Side-chain changes in a minibinder against a pentatricopeptide repeat protein

The target was a pentatricopeptide repeat-containing protein from Pentapetalae.

Target sequence: MAKDMNKGGFELESSTYDALISACIGLKSIRGVKRVFSYMSSNGFELDLYMRNRVLLMHVKCGMMIDARRLFVEMPEKNLVSWNMIIGGLVDSSDYAEVFRLFYIMWEESLDGGSRTFAMMIQASAGLGHIFVGRQLHT

Starting binder: SRSEKVEEIRKLMEELRKEMDRRSGFSKDVRELLTIIESLFEEMAEDERASDKDFDDVLKILKKLVKRANFAKDFDELEAARAA

Predicted structure:
């Protein structure tokens, strides 16, 4: 059987995108995230749930939470990993009210919360408690 | 060592850029990928946060691109011979 290649074509494997994403995360490179995501979007590469989670993660880890929330909403399918990534990012940015809002949606969609989700909800509750106590002490 | 990896990466990027500029058989997407890698590598070379794994991953991607460039070259040569 002849090894026919479409003339000069090179199709990227998910492992190549995975490596680029890992580099962006390690560098905390917002510039890198924008370039890598733009490249993935313009190439018509169909993203499965795993790769959509990797894209979400690189935005979250680089603190790009506005984009991360948009990407999360646009995902046609989400799993526990997806939810924990976005909630974890909101906890890290101290957006505790949004953490509870998303947890409620997750619960309404009958997703099984894991121990990691529960731990993050405890963190958010403690964080809200600290904020309220601090404000009362300044009255 | 890290300095040996950095130098190997620079050499491969230079070779790939020359080959891609010389040949028309590389798609726009592959050329853009090399541009992205060149940009990330510039950040990596200036940033102590870049890990040895990051350099290993970049090197792995570049070696894949070299293999694809060599395979594309071999394919073009086979097509030219077949058409004769």
């Amino acid at each position: 059987m002849a090894k026919d290649m479409n003339k000069g074509g090179f199709e990227l494997e998910s492992s190549t995108y995975d490596a680029l994403i890992s580099a962006c995360i390690g560098l905390k490179s917002i510039r890198g995230v924008k370039r890598v995501f733009s490249y993935m979007s313009s190439n018509g590469f169909e993203l499965d749930l795993y790769m959509r989670n990797r894209v979400l993660l690189m935005h979250v880890k680089c603190g790009m939470m506005i984009d991360a929330r948009r990407l999360f909403v646009e995902m046609p399918e989400k799993n526990l990993v997806s939810w924990n990534m976005i909630i974890g990012g909101l906890v890290d940015s101290s957006d505790y009210a949004e953490v509870f809002r998303l947890f409620y949606i997750m619960w309404e969609e009958s997703l099984d919360g894991g121990s990691r989700t529960f731990a993050m909800m405890i963190q958010a509750s403690a964080g809200l408690g600290h904020i309220f106590v601090g404000r009362q002490l300044h009255t | 060592s890290r300095s040996e990896k950095v130098e190997e990466i620079r050499k491969l990027m230079e070779e790939l850029r020359k080959e891609m500029d010389r040949r028309s058989g590389f798609s726009k997407d592959v050329r853009e990928l090399l541009t992205i890698i060149e940009s990330l590598f510039e950040e990596m070379a200036e940033d102590e946060r870049a890990s040895d794994k990051d350099f290993d991953d970049v090197l792995k991607i570049l070696k894949k691109l070299v293999k694809r460039a060599n395979f594309a070259k071999d394919f073009d040569e086979l097509e030219a011979a077949r058409a004769a």

All structures and effects described here were computed, and none rests on a binding measurement.

With D54→T in the binder, predicted affinity was higher than for the starting design. The aspartate, in helix 3, had only grazed target S22, A23 and G26, whereas threonine rested against A23 and L27. An uncharged side chain with a methyl group probably suited this nonpolar patch better. Binder L33 and L40 also gained contacts with target L20 and L27, respectively, while binder D47 and R68 lost theirs with L27 and F10. This variant became the reference, the design on which further changes were made.

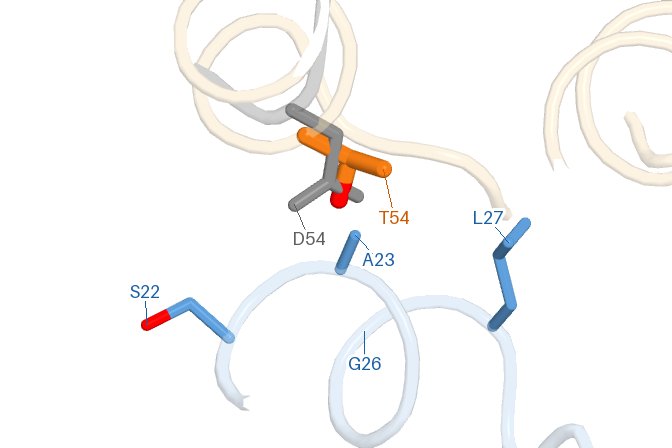
D54→T near target S22, A23, G26 and L27, with the old side chain gray, the new one orange and target residues blue. Here and below, any dashes link polar atoms that lie close in one sampled model; the description keeps to bonds found in a majority of the models.

The S27→Y/R68→Y variant was predicted to be a weaker binder than the reference. In a binder loop, S27 had lain against target K7, but its replacement found no stable partner. In helix 3, tyrosine 68 settled on target F10, whereas the arginine had skimmed N6, K7 and G8. The new aromatic contact apparently did not offset the costs of the pair, and both changes were dropped.

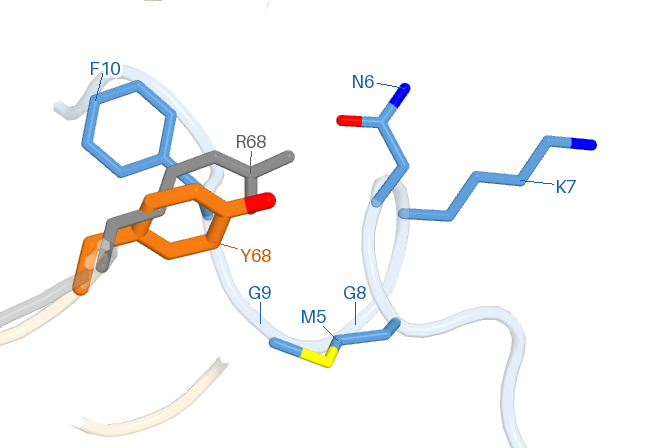
R68→Y beside the target stretch from M5 to F10.

Following S39→Y/M44→L, the target was expected to be bound less well than by the reference. Both positions lay in helix 2. The tyrosine covered target R31, G32 and R35, where serine had made little contact, and leucine kept the methionine's contact with target L27. Binder V30 and R68 gained target F10, but binder T54 and D57 drew away from A23 and A19. The loss may have reflected poorer seating of helix 3, and the pair was discarded.

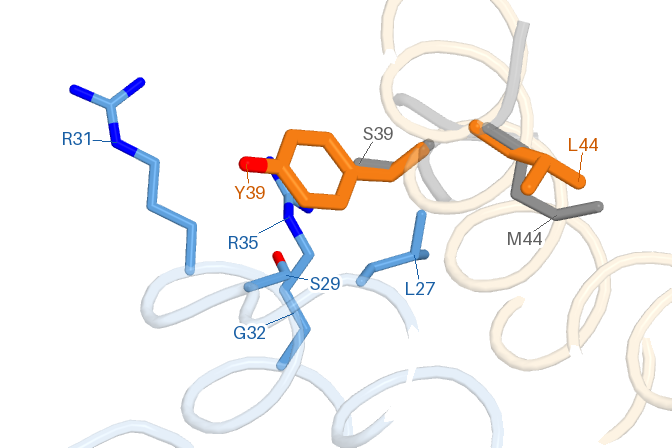
S39→Y/M44→L with target L27, S29, R31, G32 and R35.

Once T35→S/K60→F was in the sequence, computed affinity was much higher. In helix 2, T35 had hardly reached target R35; serine hydrogen-bonded to it, with the backbone also taking part, and binder E32 formed a salt bridge to the same arginine. In helix 3, K60 had lacked a steady partner, whereas phenylalanine lay over target S15 and A19, small residues that leave room for a ring. Binder K64 lost its hydrogen bond to S15. Either change could have supplied the gain, and both entered the reference.

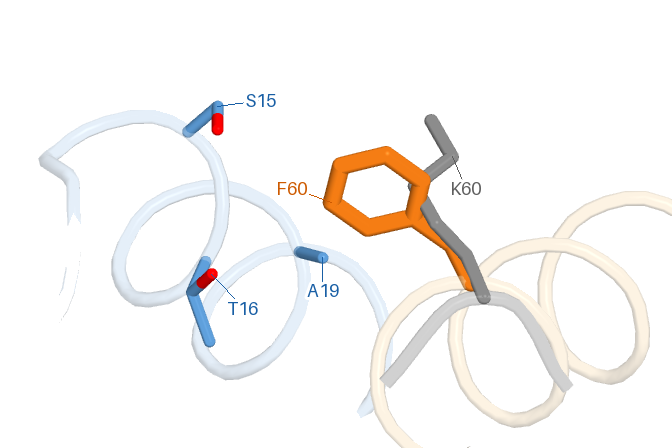
K60→F next to target S15, T16 and A19.

Set against this reference, V30→A/K64→Q was modelled as a stronger binder. Alanine in helix 2 met target F10, which valine had not consistently done, and binder D29 and L65 also closed on that ring. The smaller side chain may have allowed a closer approach. In helix 3, glutamine gave up the lysine's salt bridge with target E13 and leaned on T16, so the pair improved despite losing a charge interaction. Both changes were carried forward.

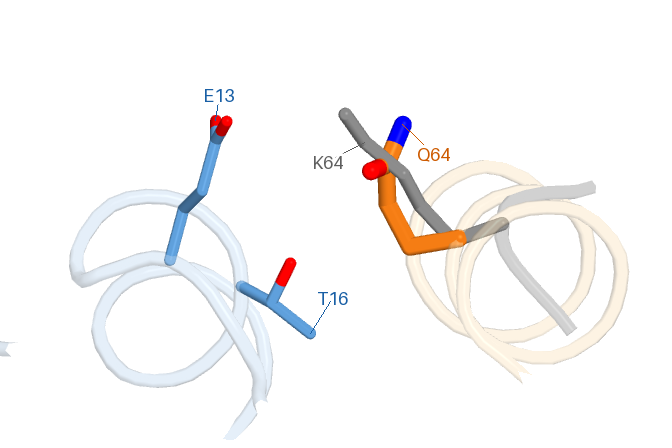
K64→Q with target E13 and T16.

After D57→A, the target was predicted to be bound about as well as by the reference. The helix 3 aspartate had only brushed target A19, S22 and A23, and alanine stayed similarly remote from A19 and A23. The carboxylate seemed neither to help nor to hinder, and the reference kept D57.

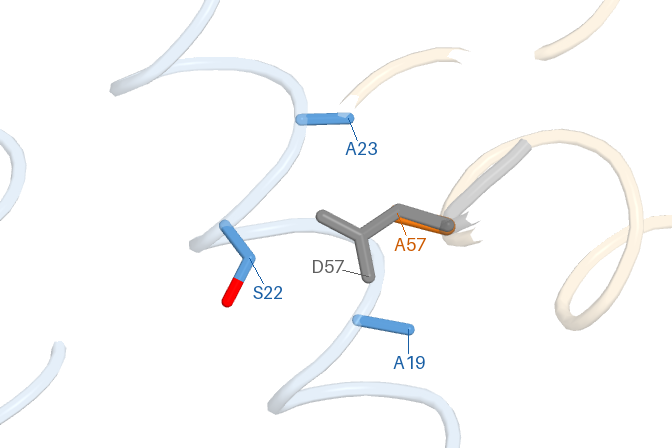
D57→A facing target A19, S22 and A23.

With L33→A/D57→A, predicted affinity was much lower. L33, in helix 2, had nestled among target L12, L20 and Y39, but alanine scarcely reached even L12. Binder I37 picked up L20, while binder D29 and L65 lost target F10. Position 57 remained marginal. Since D57→A alone had been neutral, the loss pointed to removal of the leucine, which probably left a hydrophobic hollow unfilled. The variant was rejected.

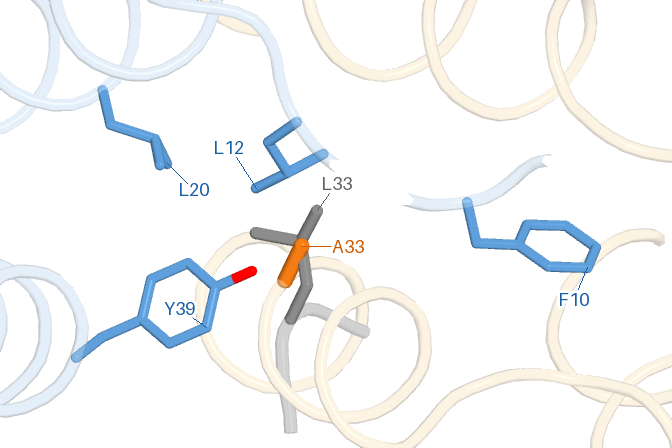
L33→A amid target F10, L12, L20 and Y39.

The L33→A/F75→R variant was a far weaker binder than the reference in the prediction. The binder adopted a different pose, with alanine 33 against target W83 instead of L12, L20 and Y39. Position 75, in helix 4, had no lasting target contact with either side chain. The shift was consistent with L33 anchoring the original site, although the arginine might also have disturbed the binder. Neither change was kept.

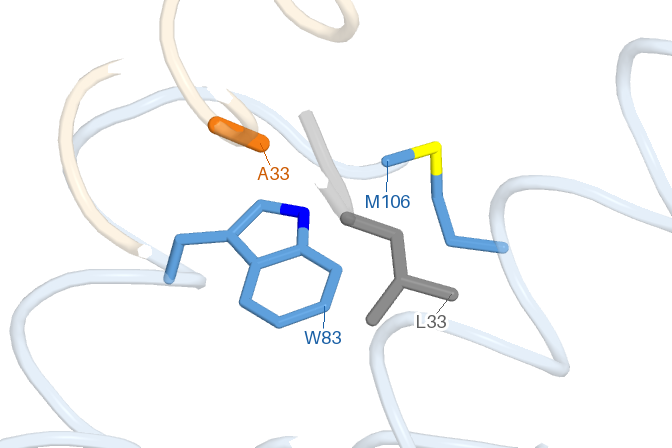
L33→A with target W83 and M106, the old binder being laid onto the new pose.

Following R68→S, modelled binding was about as good as that of the reference. The helix 3 arginine had lain along target F10 and L12 and hydrogen-bonded to the backbone of E11. Serine lost L12 but preserved the other interactions, suggesting that length and positive charge were dispensable here. R68 stayed in the reference.

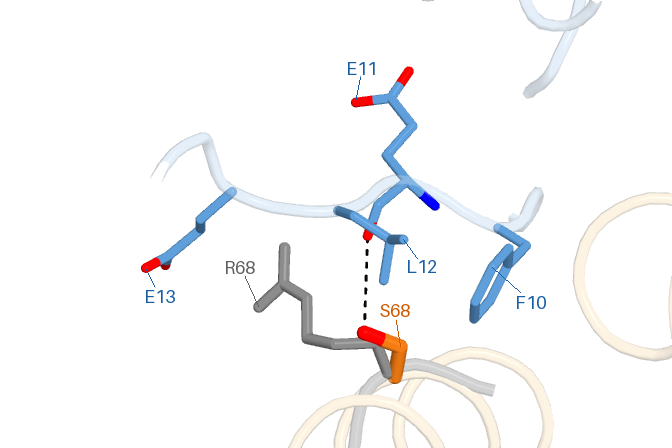
R68→S alongside target F10, E11, L12 and E13.

Once S35→E/N70→H was introduced, computed affinity was lower. Despite its complementary charge, the glutamate made only glancing contact with target R35, and the serine's hydrogen bonds disappeared. Binder E32 lost its salt bridge to R35 and binder D29 its contact with target F10, although binder E43 gained a salt bridge with target R31. Loop position 70 had no regular target partner before or after. The pair did not reveal which change was responsible, and it was set aside.

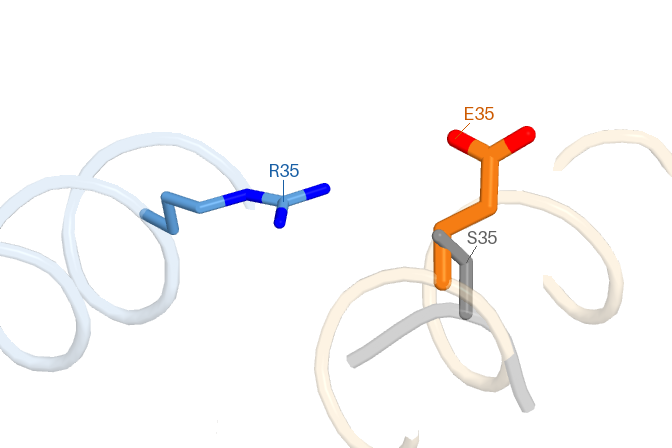
S35→E opposite target R35.

Compared with the reference, Q64→T/L65→I was predicted to be a weaker binder. The shorter threonine largely lost the glutamine's contact with target T16. Isoleucine still met target F10, but binder D29 no longer did. Both new residues branch at the β-carbon and favor helices less than those they replaced, so shorter reach or a less stable helix 3 could have contributed. The reference was retained.

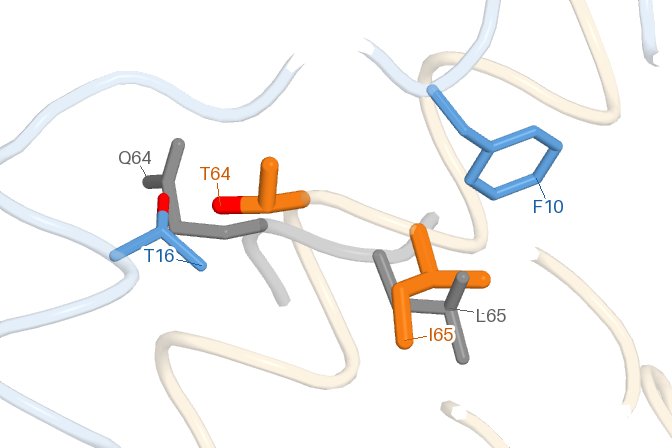
Q64→T/L65→I with target F10 and T16.

After D29→Q/L33→F, the target was expected to be bound about as well as by the reference. Glutamine in helix 2 kept the contact and backbone hydrogen bond with target Y39, lost F10 and added a hydrogen bond to N43. Phenylalanine retained the leucine's partners and extended to target F10 and Y17. Binder L40 and L65 also gained target C24 and L12, respectively. The hollow evidently had room for a ring, but the broader interface brought no predicted advantage, and the pair was not adopted.

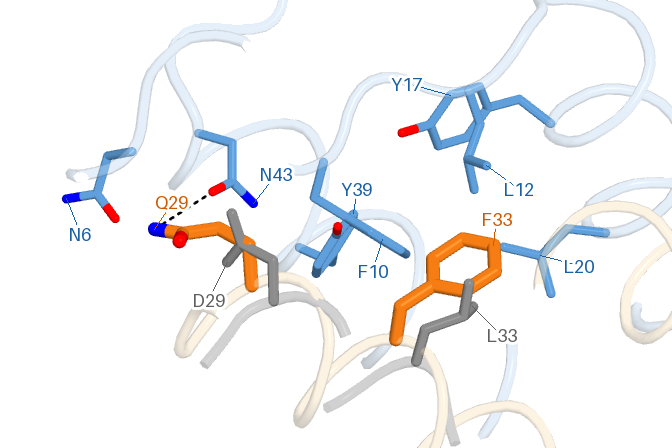
D29→Q/L33→F among target N6, F10, L12, Y17, L20, Y39 and N43.

With L33→F/I36→L, predicted affinity was lower. Phenylalanine again kept the leucine's partners, this time adding target F10 and T16. Leucine 36, a turn along helix 2, added target L20 and V36 to the isoleucine's contacts with R35 and Y39. Yet binder D29 no longer rested on Y39, and binder L40 left target L27. Together the new side chains may have crowded the middle of the helix and loosened its flanks. Both were dropped.

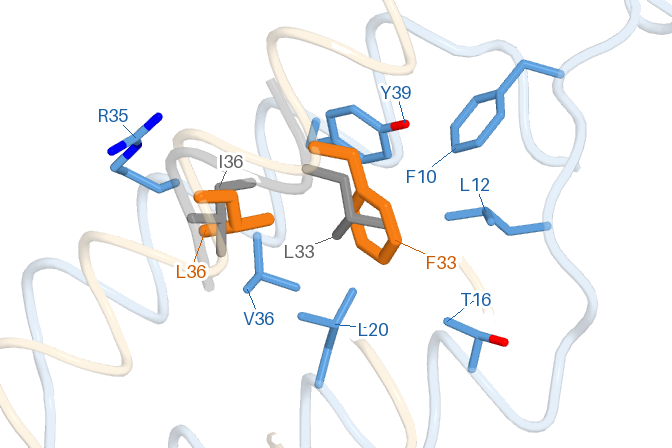
L33→F/I36→L with target F10, L12, T16, L20, R35, V36 and Y39.

The S39→Y variant was modelled as roughly equivalent to the reference. Tyrosine reached target R31 and G32, improving on the serine's slight contact, while binder S35 lost its backbone hydrogen bond to target R35. This cast some suspicion on M44→L in the earlier pair, though the reference had changed in between. S39 was kept.

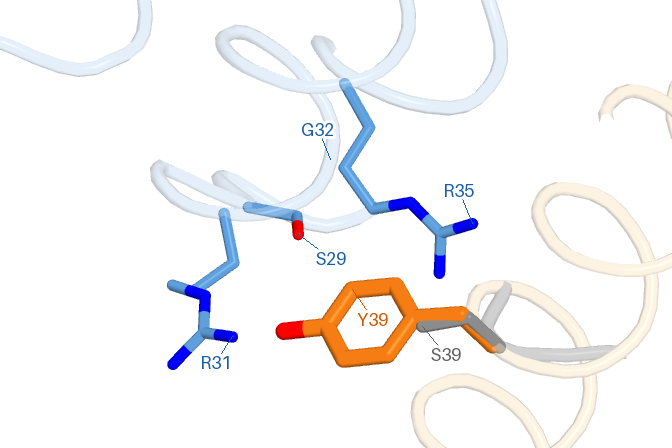
S39→Y near target S29, R31, G32 and R35.

Following V58→A/L65→F, the target was predicted to be bound far less well than by the reference. In helix 3, alanine lost the valine's faint contact with target A23. Phenylalanine still met target F10, but binder D29 lost that ring and binder L33 lost target L20. The bulkier residue may have wedged the surfaces apart, or the smaller one weakened the binder's own core. The variant was discarded.

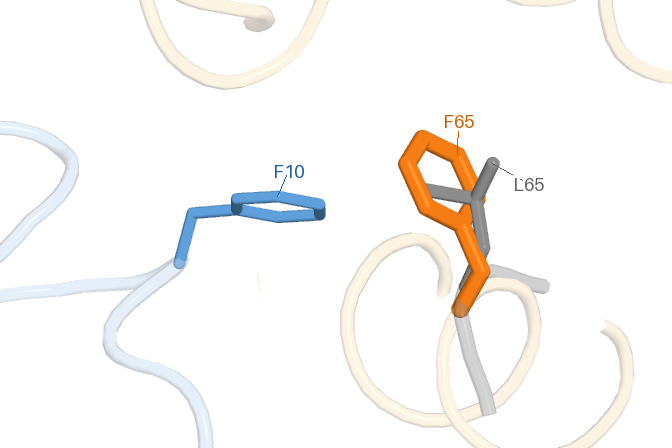
L65→F beside target F10.

With S35→E alone, computed affinity was essentially unchanged. As before, glutamate only skirted target R35, and the serine's hydrogen bonds and the salt bridge from binder E32 vanished. These polar links therefore seemed to add little, perhaps because water competed for them. The result implicated N70→H, alone or in combination, in the earlier loss. It also hinted that K60→F mattered more than T35→S, though that change was never tested alone. The reference kept S35.

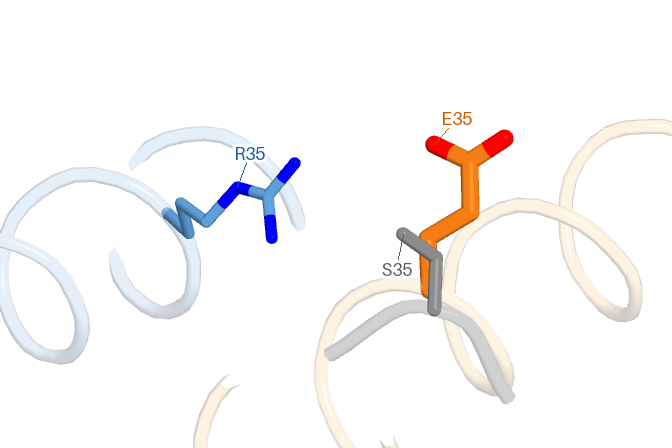
The single change S35→E with target R35.

Against the reference, F60→I/Q64→L was predicted to be a much weaker binder. Isoleucine lost target S15 and hardly met A19, both of which the phenylalanine had covered. Leucine 64 kept target T16 and added L12, while binder D29 lost target F10. Loss of the broad, flat ring was a plausible cause, although the leucine could not be cleared. Neither change was retained.

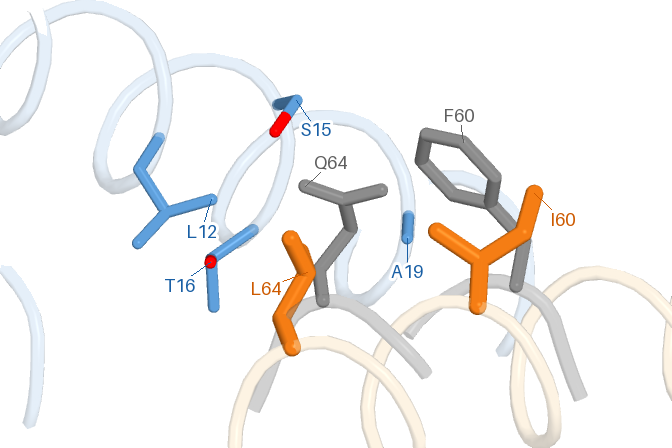
F60→I/Q64→L with target L12, S15, T16 and A19.

After A30→V/K53→M, modelled binding was far poorer than that of the reference. The restored valine still touched target F10, but binder D29 no longer rested against target Y39. In helix 3, methionine lost the lysine's fleeting contact with target S22. These small differences did not explain so large a fall, though it agreed with a preference for alanine at position 30. The reference was unchanged.

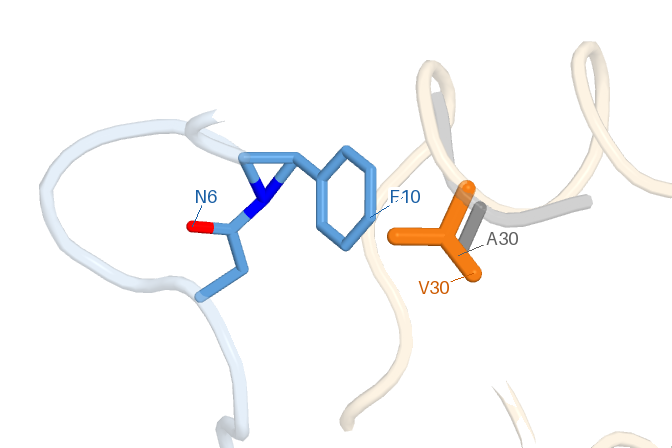
A30→V near target N6 and F10.

Once I36→L/L65→R was in the sequence, predicted affinity was much lower. I36 had lain against target R35 and Y39, and L65 against F10, but the variant could not be placed reliably on the target, so its contacts were uncertain. A charged side chain at the hydrophobic position 65 was a possible cause, although I36→L had also appeared in another unfavorable pair. The variant was rejected.

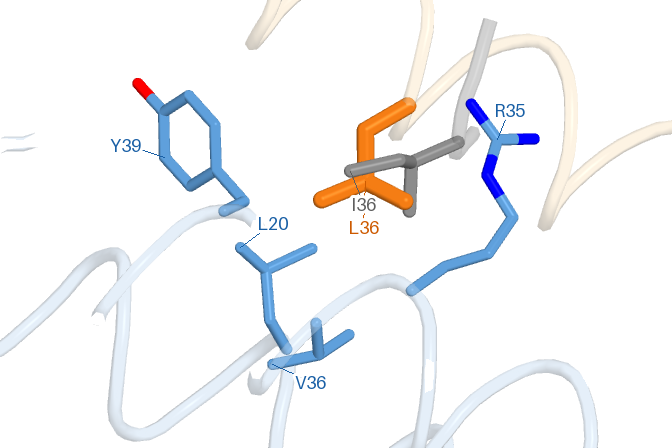
I36→L with target L20, R35, V36 and Y39.

The best design overall carried V30→A/T35→S/D54→T/K60→F/K64→Q. It was predicted to bind far better than the starting design, through a confidently modelled interface.

Final binder: SRSEKVEEIRKLMEELRKEMDRRSGFSKDARELLSIIESLFEEMAEDERASDKTFDDVLFILKQLVKRANFAKDFDELEAARAA

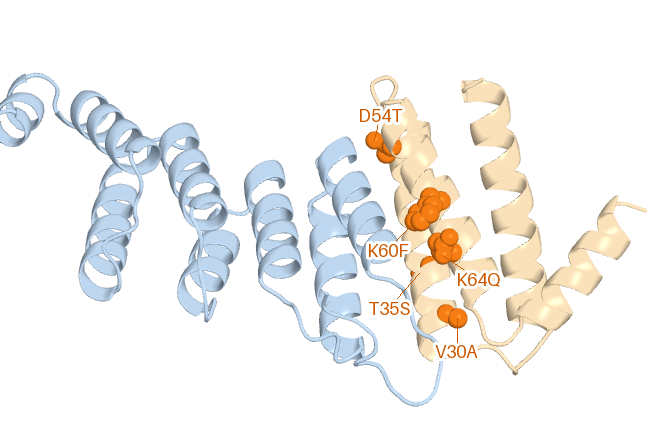
The final complex, with the target pale blue, the binder pale orange and the side chains that differ from the start as orange spheres.

For this target, the predictions favored a largely nonpolar face built from binder helices 2 and 3. The clearest requirement was a large hydrophobic residue at binder position 33, against target L12, L20 and Y39: leucine served, and phenylalanine was tolerated alongside D29→Q. Nearby, binder I36 lay on target R35 and Y39, and binder I61 on A19 and L20. Target F10 was surrounded by binder D29, A30, L65, R68 and A69, with a small residue at 30 and leucine at 65 apparently preferred. Target L27 was met by binder L40, M44 and T54, where threonine outperformed aspartate. The best design also placed an aromatic ring at binder position 60 over target S15 and A19, and glutamine at 64 against T16, although evidence for both came from paired changes.

The predictions were more permissive at binder positions 35, 39, 57 and 68, each of which accepted a quite different side chain without benefit or cost. They argued against shrinking L33 and, less directly, against losing the ring at 60, replacing I36 with leucine, or putting a β-branched, aromatic or charged residue at 65. Overall, they favored side chains that fitted the target's nonpolar patches without displacing neighboring contacts, and gave little reward to added contacts or salt bridges for their own sake.